# Side-chain swaps in a minibinder for a VOC domain-containing protein

An isoleucine on a loop of the target, a VOC domain-containing protein from Chloroflexota, lies against both the first and third helices of an 87-residue minibinder. The binder's first helix also runs across aromatic side chains on the target's strands. All structures and binding changes here come from computer prediction, and none has been measured.

Target sequence: MMRFKHYTIAVHDLGSAVQNYKNLFGMDALNEPQHNDIGNFDSVSMGYEGKTVLQLIQSSSEDTPVARLMRDRVNEFNPHGEGVYLLAFEADDPEELAHNIESHGGRITRIPGSTNFFVHPTSSNFGFMEIFPTPK

Starting binder: ERKPWEELTPEEKKERDLEIFILIVAINYLLKDIKNGKIKMSPKERKETLEEILEYLEELEKYIDPDDKELIKANKKLIKMAKKLLQ

Folding the sequences together gives this model.
């Protein structure tokens, strides 16, 4: 019905985080850092044998929503506010899943022109979830 | 239905902020995939999808923090990209 795809971690220093995941978990950086002009962040996909397990992102600006989220998360145990920011899943039938969520009082945000949708964080215990169709 | 930005509590503003960002980034990737032919669609489906995206982005602008110039600019860039793909 639904399966894990990957997750995204917001980090303070992308280069250091990439090296950390290589050293601790033996992951590969599957691409060179990619810049997103719309979101003003840099990203690297990490995983094994060409398959992404997670994405690391670093905001390029202090004025992005990601940067604001990170500042809001800062505490003595997490001095840079780093952490999981988005969880991605695949569903065999995204519309059936969306209907089931709504029929139980859950909230979703649909993406125009796509079968993809987000589960509203208040419906998923603040795990931001994006639902993709399973590739056919 | 979304509330206008001015009617939101501080906590609701934080949630809206992230929601809009995620949406805009997801739409950006969708438009890139359409541009690069990574989504199989007929010419009719392509036009209808792009028109739907454009209408959504124009409406979305009303729900962004009016003082967040970067996010508003990002939304306007997506509108321009969608219009270019429709030509």
């Amino acid at each position: 019905m639904m399966r894990f795809k990957h997750y995204t971690i917001a980090v303070h220093d992308l280069g250091s985080a990439v090296q950390n995941y290589k050293n601790l978990f033996g992951m590969d950086a599957l691409n060179e850092p990619q810049h997103n002009d719309i979101g003003n962040f840099d990203s690297v996909s990490m995983g094994y044998e060409g398959k992404t397990v997670l994405q690391l992102i670093q905001s390029s600006s202090e004025d992005t929503p990601v940067a604001r989220l990170m500042r809001d998360r800062v505490n003595e145990f997490n001095p840079h506010g780093e952490g999981v920011y988005l969880l991605a899943f695949e569903a065999d039938d995204p519309e059936e899943l969306a209907h089931n969520i709504e029929s139980h009082g859950g909230r979703i945000t649909r993406i125009p022109g796509s079968t993809n949708f987000f589960v509203h964080p208040t419906s998923s215990n603040f795990g931001f979830m994006e639902i993709f169709p399973t590739p056919k | 239905e979304r509330k206008p930005w001015e009617e939101l509590t501080p906590e609701e503003k934080k949630e809206r902020d992230l929601e809009i960002f995620i949406l805009i980034v997801a739409i950006n990737y969708l438009l890139k995939d359409i541009k690069n032919g990574k989504i199989k669609m007929s010419p009719k489906e392509r036009k209808e999808t792009l028109e739907e995206i454009l209408e959504y982005l124009e409406e979305l602008e009303k729900y962004i923090d009016p003082d967040d110039k970067e996010l508003i600019k990002a939304n306007k860039k997506l509108i321009k990209m969608a219009k270019k793909l429709l030509q």

Every swap is made in the binder, on the best design so far.

## 1. L18F

Leu18, in the binder's first helix, rests against the target's Pro65, Leu69 and Phe128. Does L18F compromise predicted binding?

No, it is essentially intact. The phenylalanine keeps Phe128 and trades Pro65 and Leu69 for Tyr85, apparently exchanging one hydrophobic fit for a comparable one. Leu18 stays.

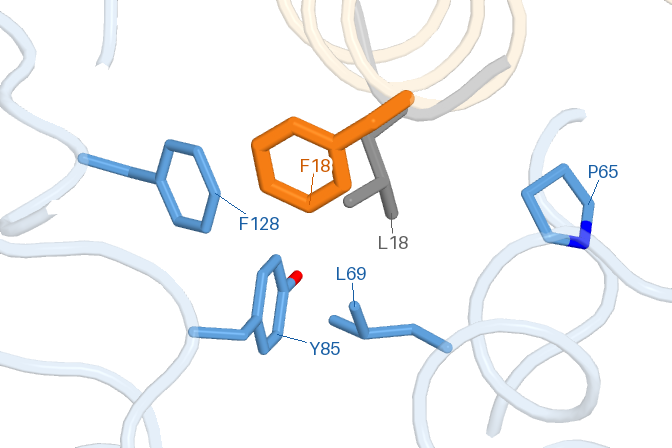
L18F near the target's Pro65, Leu69, Tyr85 and Phe128, with the old side chain gray, the new one orange and target residues blue. The close-ups each come from a single predicted structure, whose polar contacts are dashed; the discussion ignores those that don't recur across predictions.

## 2. L30V and M81R

Leu30, in the first helix, touches the target's Gly113, while Met81, in the third, has no lasting contact. Do L30V and M81R together improve predicted binding?

Yes, and both swaps are carried forward. Val30 still touches Gly113, and Arg81 forms a salt bridge with the target's Asp37 while lying against Ile38. Arginine's positive tip and long hydrocarbon stem suit these neighbors and may explain the gain, but neither swap is tested alone.

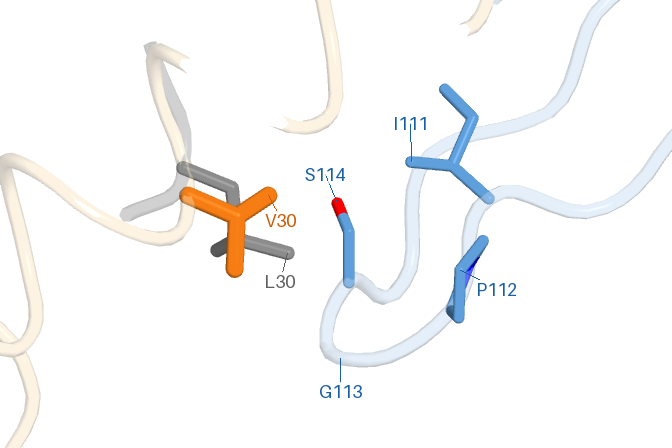
L30V beside the target's Ile111, Pro112, Gly113 and Ser114.

## 3. L78I

Leu78, in the third helix, leans on the target's Ile38. Is the L78I mutant predicted to bind worse than the best design so far?

No, the two are about equivalent. Isoleucine also meets Ile38, suggesting that either branching pattern serves this hydrophobic contact. Leu78 is retained.

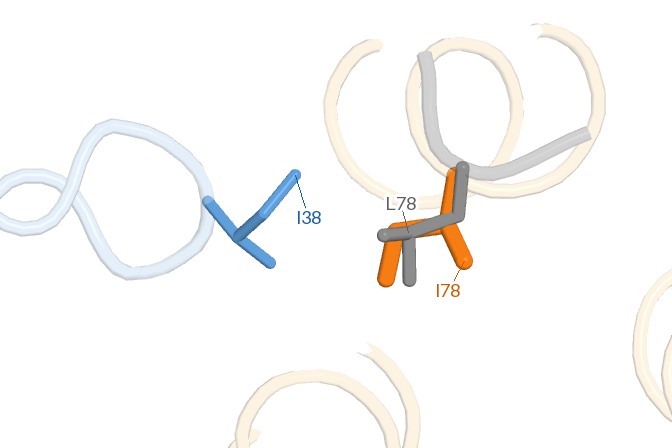
L78I beside the target's Ile38.

## 4. I22Y and V25E

In the first helix, Ile22 sits against the target's Tyr85, Phe118 and Phe128, and Val25 against Phe41. Do I22Y and V25E compromise predicted binding?

Yes, it weakens, and both are dropped. Tyr22 keeps those aromatic partners, adds Leu86 and hydrogen-bonds to the backbone of Tyr85. Glu25 stays on Phe41 and hydrogen-bonds to the target's Asn36 and Gly39 backbone. The new bonds may not repay the cost of stripping water from polar groups, though either swap could be responsible.

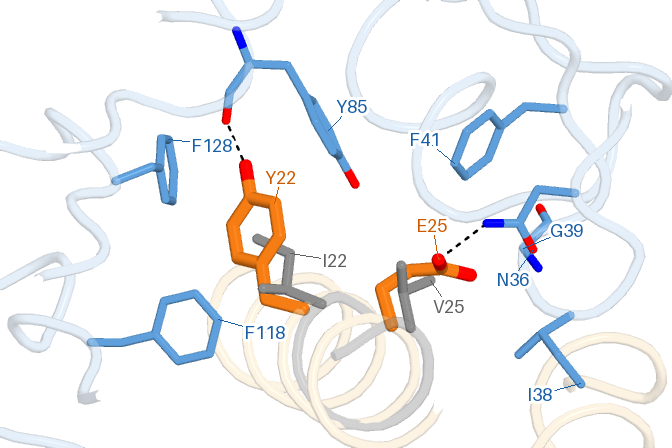
I22Y and V25E among the target's Asn36, Gly39, Phe41, Tyr85, Phe118 and Phe128.

## 5. I53W

Ile53, in the second helix, contacts the target's Pro112. Is I53W an improvement in modelled binding?

No, it is a large regression, and Ile53 stays. The mutant cannot be placed reliably on the target, so there are no new contacts to interpret. Tryptophan may be too bulky for this spot or may disturb the binder's own helix packing.

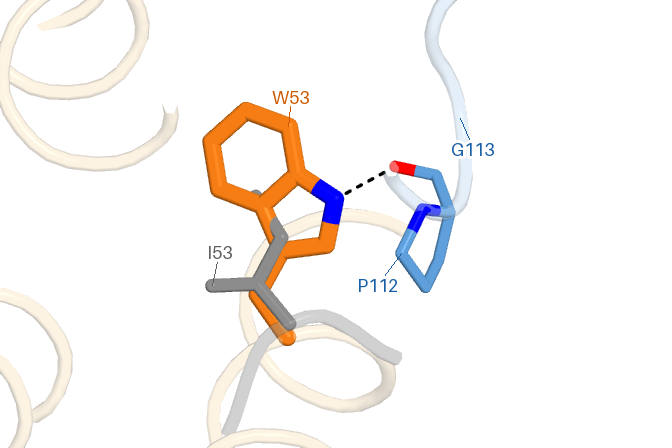
I53W near the target's Pro112 and Gly113.

## 6. K77V

Lys77, in the third helix, lies along the target's Ile38. Is the K77V mutant expected to bind worse than the best design so far?

Yes, it is worse, so Lys77 remains. Valine still touches Ile38, and the contacts offer no clear explanation. Losing a positive charge near the target's Asp37 could matter, as could valine's poorer fit in a helix.

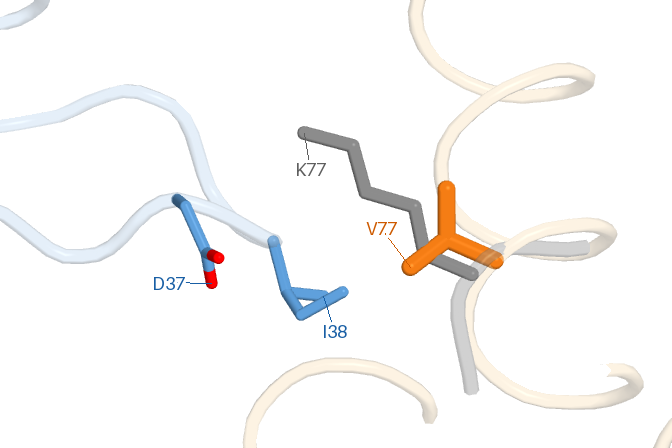
K77V beside the target's Asp37 and Ile38.

## 7. E15W

Glu15, in the first helix, only grazes the target's His120, Thr122 and Phe126. Does E15W compromise predicted binding?

It doesn't; it strengthens it, and this mutant becomes the best design so far. Trp15 settles against the target's Pro121, Phe126 and Phe128, and the binder's Glu19 now reaches Phe128 too. The broad indole ring probably covers a hydrophobic patch that glutamate leaves largely unused.

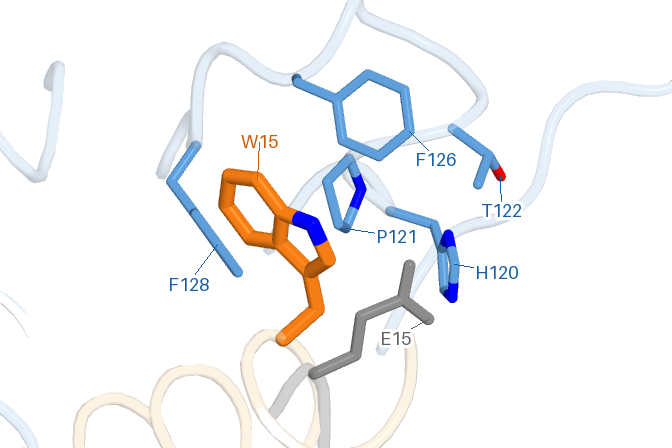
E15W with the target's His120, Pro121, Thr122, Phe126 and Phe128.

## 8. W15D

The binder's Trp15 now covers the target's Pro121, Phe126 and Phe128. Does W15D represent an improvement in predicted binding?

No, it is a severe regression, and Trp15 is kept. Aspartate merely brushes Phe126. Both acidic residues tried here fare worse than tryptophan, which suggests that this patch rewards a large nonpolar surface.

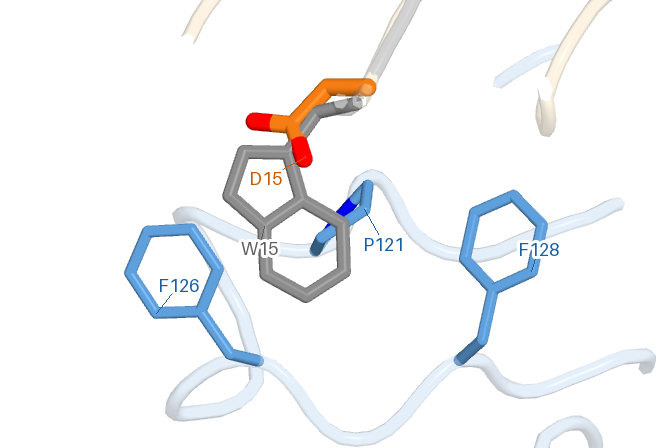
W15D near the target's Pro121, Phe126 and Phe128.

## 9. L18V

In the best design so far, Leu18 touches the target's Tyr85 and Phe128. Is the L18V mutant predicted to bind worse?

No, it is roughly equivalent, and Leu18 stays. Valine reaches the same rings. Since phenylalanine is also neutral, the position seems to accept hydrophobic side chains of quite different sizes.

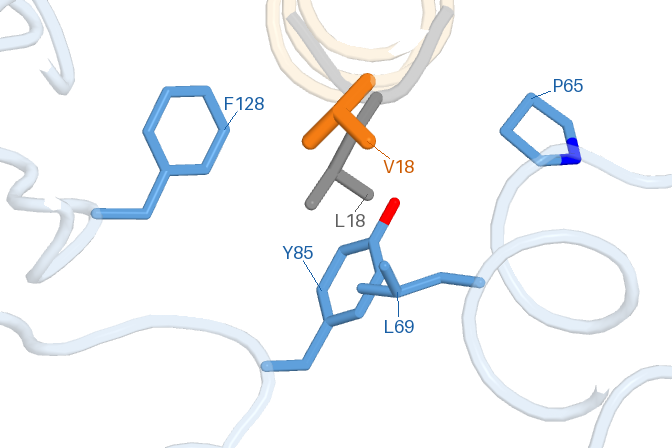
L18V near the target's Pro65, Leu69, Tyr85 and Phe128.

## 10. L23R

Leu23, in the first helix, rests on the target's Thr109 and Ile111. Does L23R compromise modelled binding?

Yes, badly, so Leu23 remains. Arginine keeps both partners and hydrogen-bonds to Thr109, but the binder's Glu19 loses its own bond to that threonine. The binder's Ile24 and Ile27 also lose the target's Ile38 and Pro112, respectively. A long, charged side chain may disturb how the helix seats, and the target's nearby Arg110 could repel it.

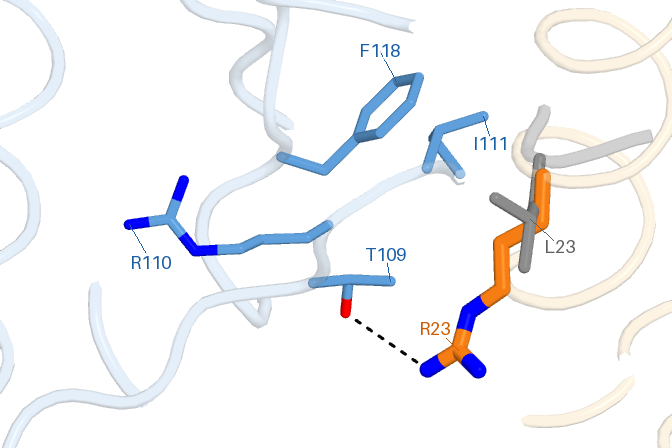
L23R beside the target's Thr109, Arg110, Ile111 and Phe118.

## 11. Y56D and E70I

Tyr56, in the second helix, lies against the target's Pro112. Glu70, in the third, hydrogen-bonds to the target's Asn40 and Ser61 and touches the similarly charged Asp63. Do Y56D and E70I improve predicted binding?

No, it falls sharply, and neither swap is kept. Asp56 still meets Pro112, Ile70 retains only Asp63, and the binder's Trp15 and Glu19 come away from the target's Phe128. Losing a ring against proline could be costly, as could losing the hydrogen bonds, and this mutant cannot separate the two.

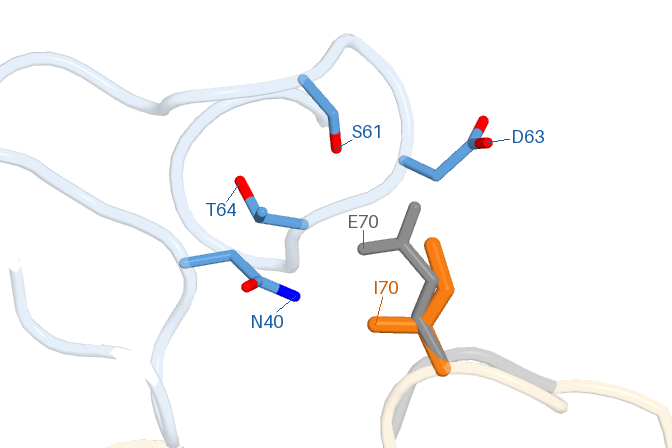
E70I near the target's Asn40, Ser61, Asp63 and Thr64.

## 12. V25H

The binder's Val25 sits on the target's Phe41. Is the V25H mutant expected to bind worse than the best design so far?

Yes, far worse, and Val25 stays. Histidine keeps Phe41 and hydrogen-bonds to the target's Asn36, but the binder's Trp15 and Glu19 lose contact with Phe128. Both mutants with a larger, polar residue here gain a bond to Asn36 yet do worse, suggesting that the space suits something small and nonpolar.

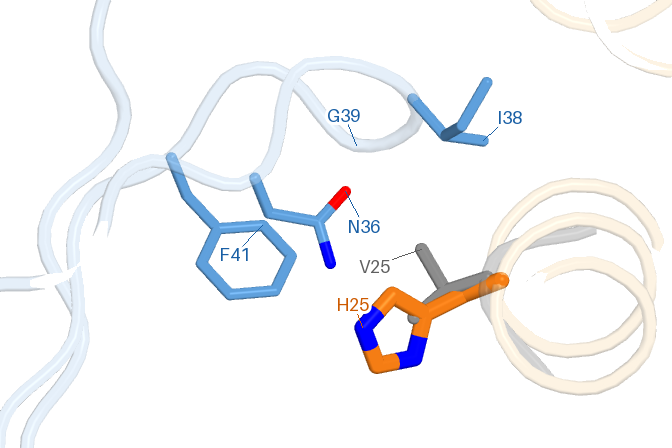
V25H among the target's Asn36, Ile38, Gly39 and Phe41.

## 13. E70L

The binder's Glu70 hydrogen-bonds to the target's Asn40 and Ser61, close to the negative Asp63. Does E70L compromise predicted binding?

No, it is about unchanged, and Glu70 is retained. Leucine touches only Asp63, so relief from charge repulsion may offset the lost bonds. This points toward Y56D as the trouble in mutant 11, although isoleucine need not behave like leucine.

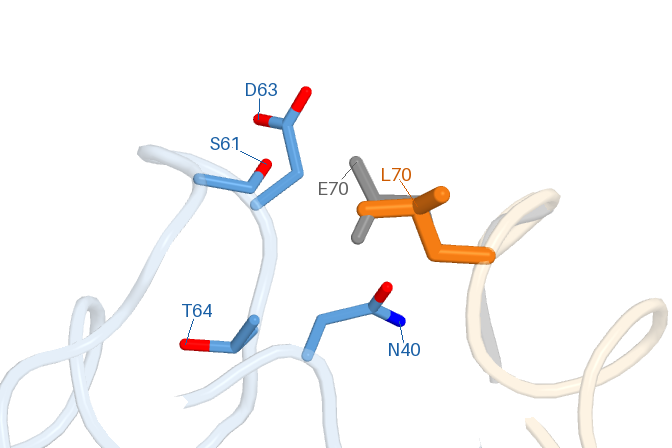
E70L near the target's Asn40, Ser61, Asp63 and Thr64.

## 14. V30G and E52I

Val30 touches the target's Gly113, while Glu52, in the second helix, just skims Pro112 and Gly113. Are V30G and E52I together an improvement in modelled binding?

No, they are a regression, and both are discarded. Gly30 has no stable contact, and Ile52 hardly reaches Pro112. Glycine removes packing surface and tends to loosen helices, a plausible cause, but E52I may also contribute.

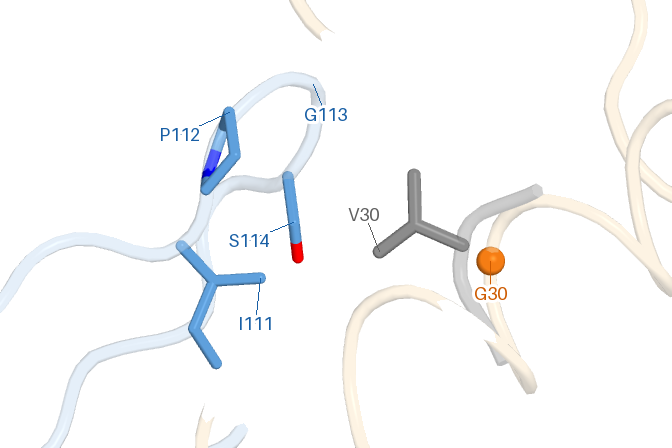
V30G beside the target's Ile111, Pro112, Gly113 and Ser114.

## 15. I22L

In the best design so far, Ile22 contacts the target's Leu86, Phe118 and Phe128. Is the I22L mutant predicted to bind worse?

No, it is better, and the swap is carried forward. Leucine keeps those partners and also reaches Tyr85. Branching farther from the backbone, it probably fits this hydrophobic pocket more closely, without bringing in a polar group as tyrosine does.

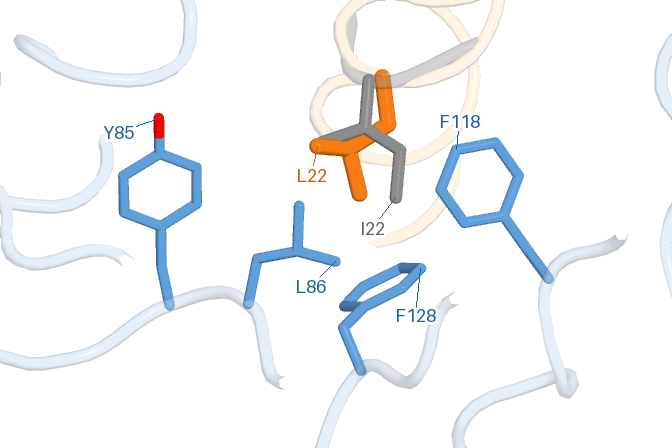
I22L among the target's Tyr85, Leu86, Phe118 and Phe128.

## 16. F21G

Phe21, in the first helix, spans the target's Gly39, Phe41, Pro65 and Val66. Does F21G compromise predicted binding?

No, it holds roughly level, and Phe21 stays. Glycine scarcely touches Pro65, and the binder's Leu22 loses the target's Phe128. The contacts do not explain why so much packing can go with so little effect.

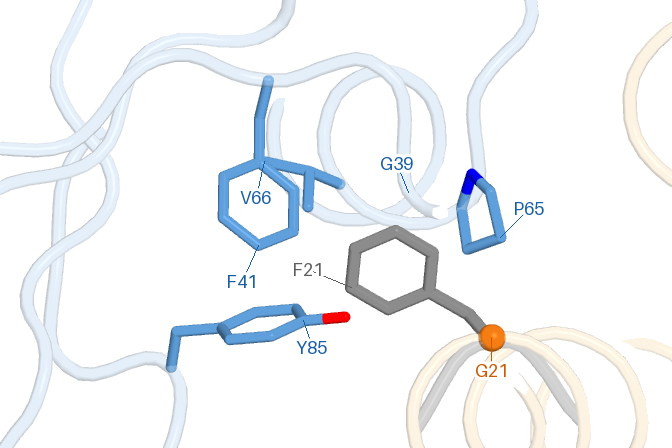
F21G near the target's Gly39, Phe41, Pro65, Val66 and Tyr85.

## What the target wants from a binder

The best design overall carries E15W, I22L, L30V and M81R. It is predicted to bind far better than the start, with a confidently modelled interface.

Final binder: ERKPWEELTPEEKKWRDLEIFLLIVAINYVLKDIKNGKIKMSPKERKETLEEILEYLEELEKYIDPDDKELIKANKKLIKRAKKLLQ

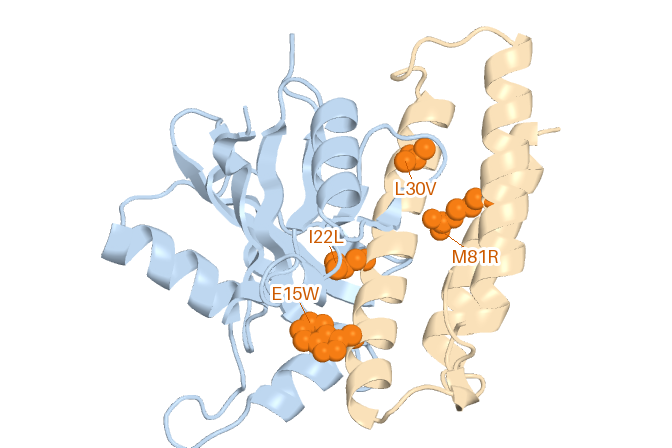
The final complex, with the target pale blue, the binder pale orange and side chains that differ from the start as orange spheres.

The predictions favor a hydrophobic face on the binder's first helix: a large aromatic at 15 over the target's Pro121, Phe126 and Phe128, leucine at 22 among Tyr85, Leu86, Phe118 and Phe128, leucine at 23 on Thr109 and Ile111, and valine at 25 on Phe41.

Beyond that face, they favor keeping the binder's Ile53 and probably Tyr56 against the target's Pro112, and Val30 at Gly113. The binder's Lys77 and Arg81 suit the target's Asp37 and Ile38, though Arg81 shares its credit with Val30. Binder positions 18 and 78 tolerate the other hydrophobic residues tried, while 21 accepts glycine and 70 accepts leucine.

The predictions argue against an acid at 15, arginine at 23, larger polar residues at 25, tryptophan at 53 and valine at 77. On this target, they favor well-fitted nonpolar packing over extra hydrogen bonds from hydrophobic positions.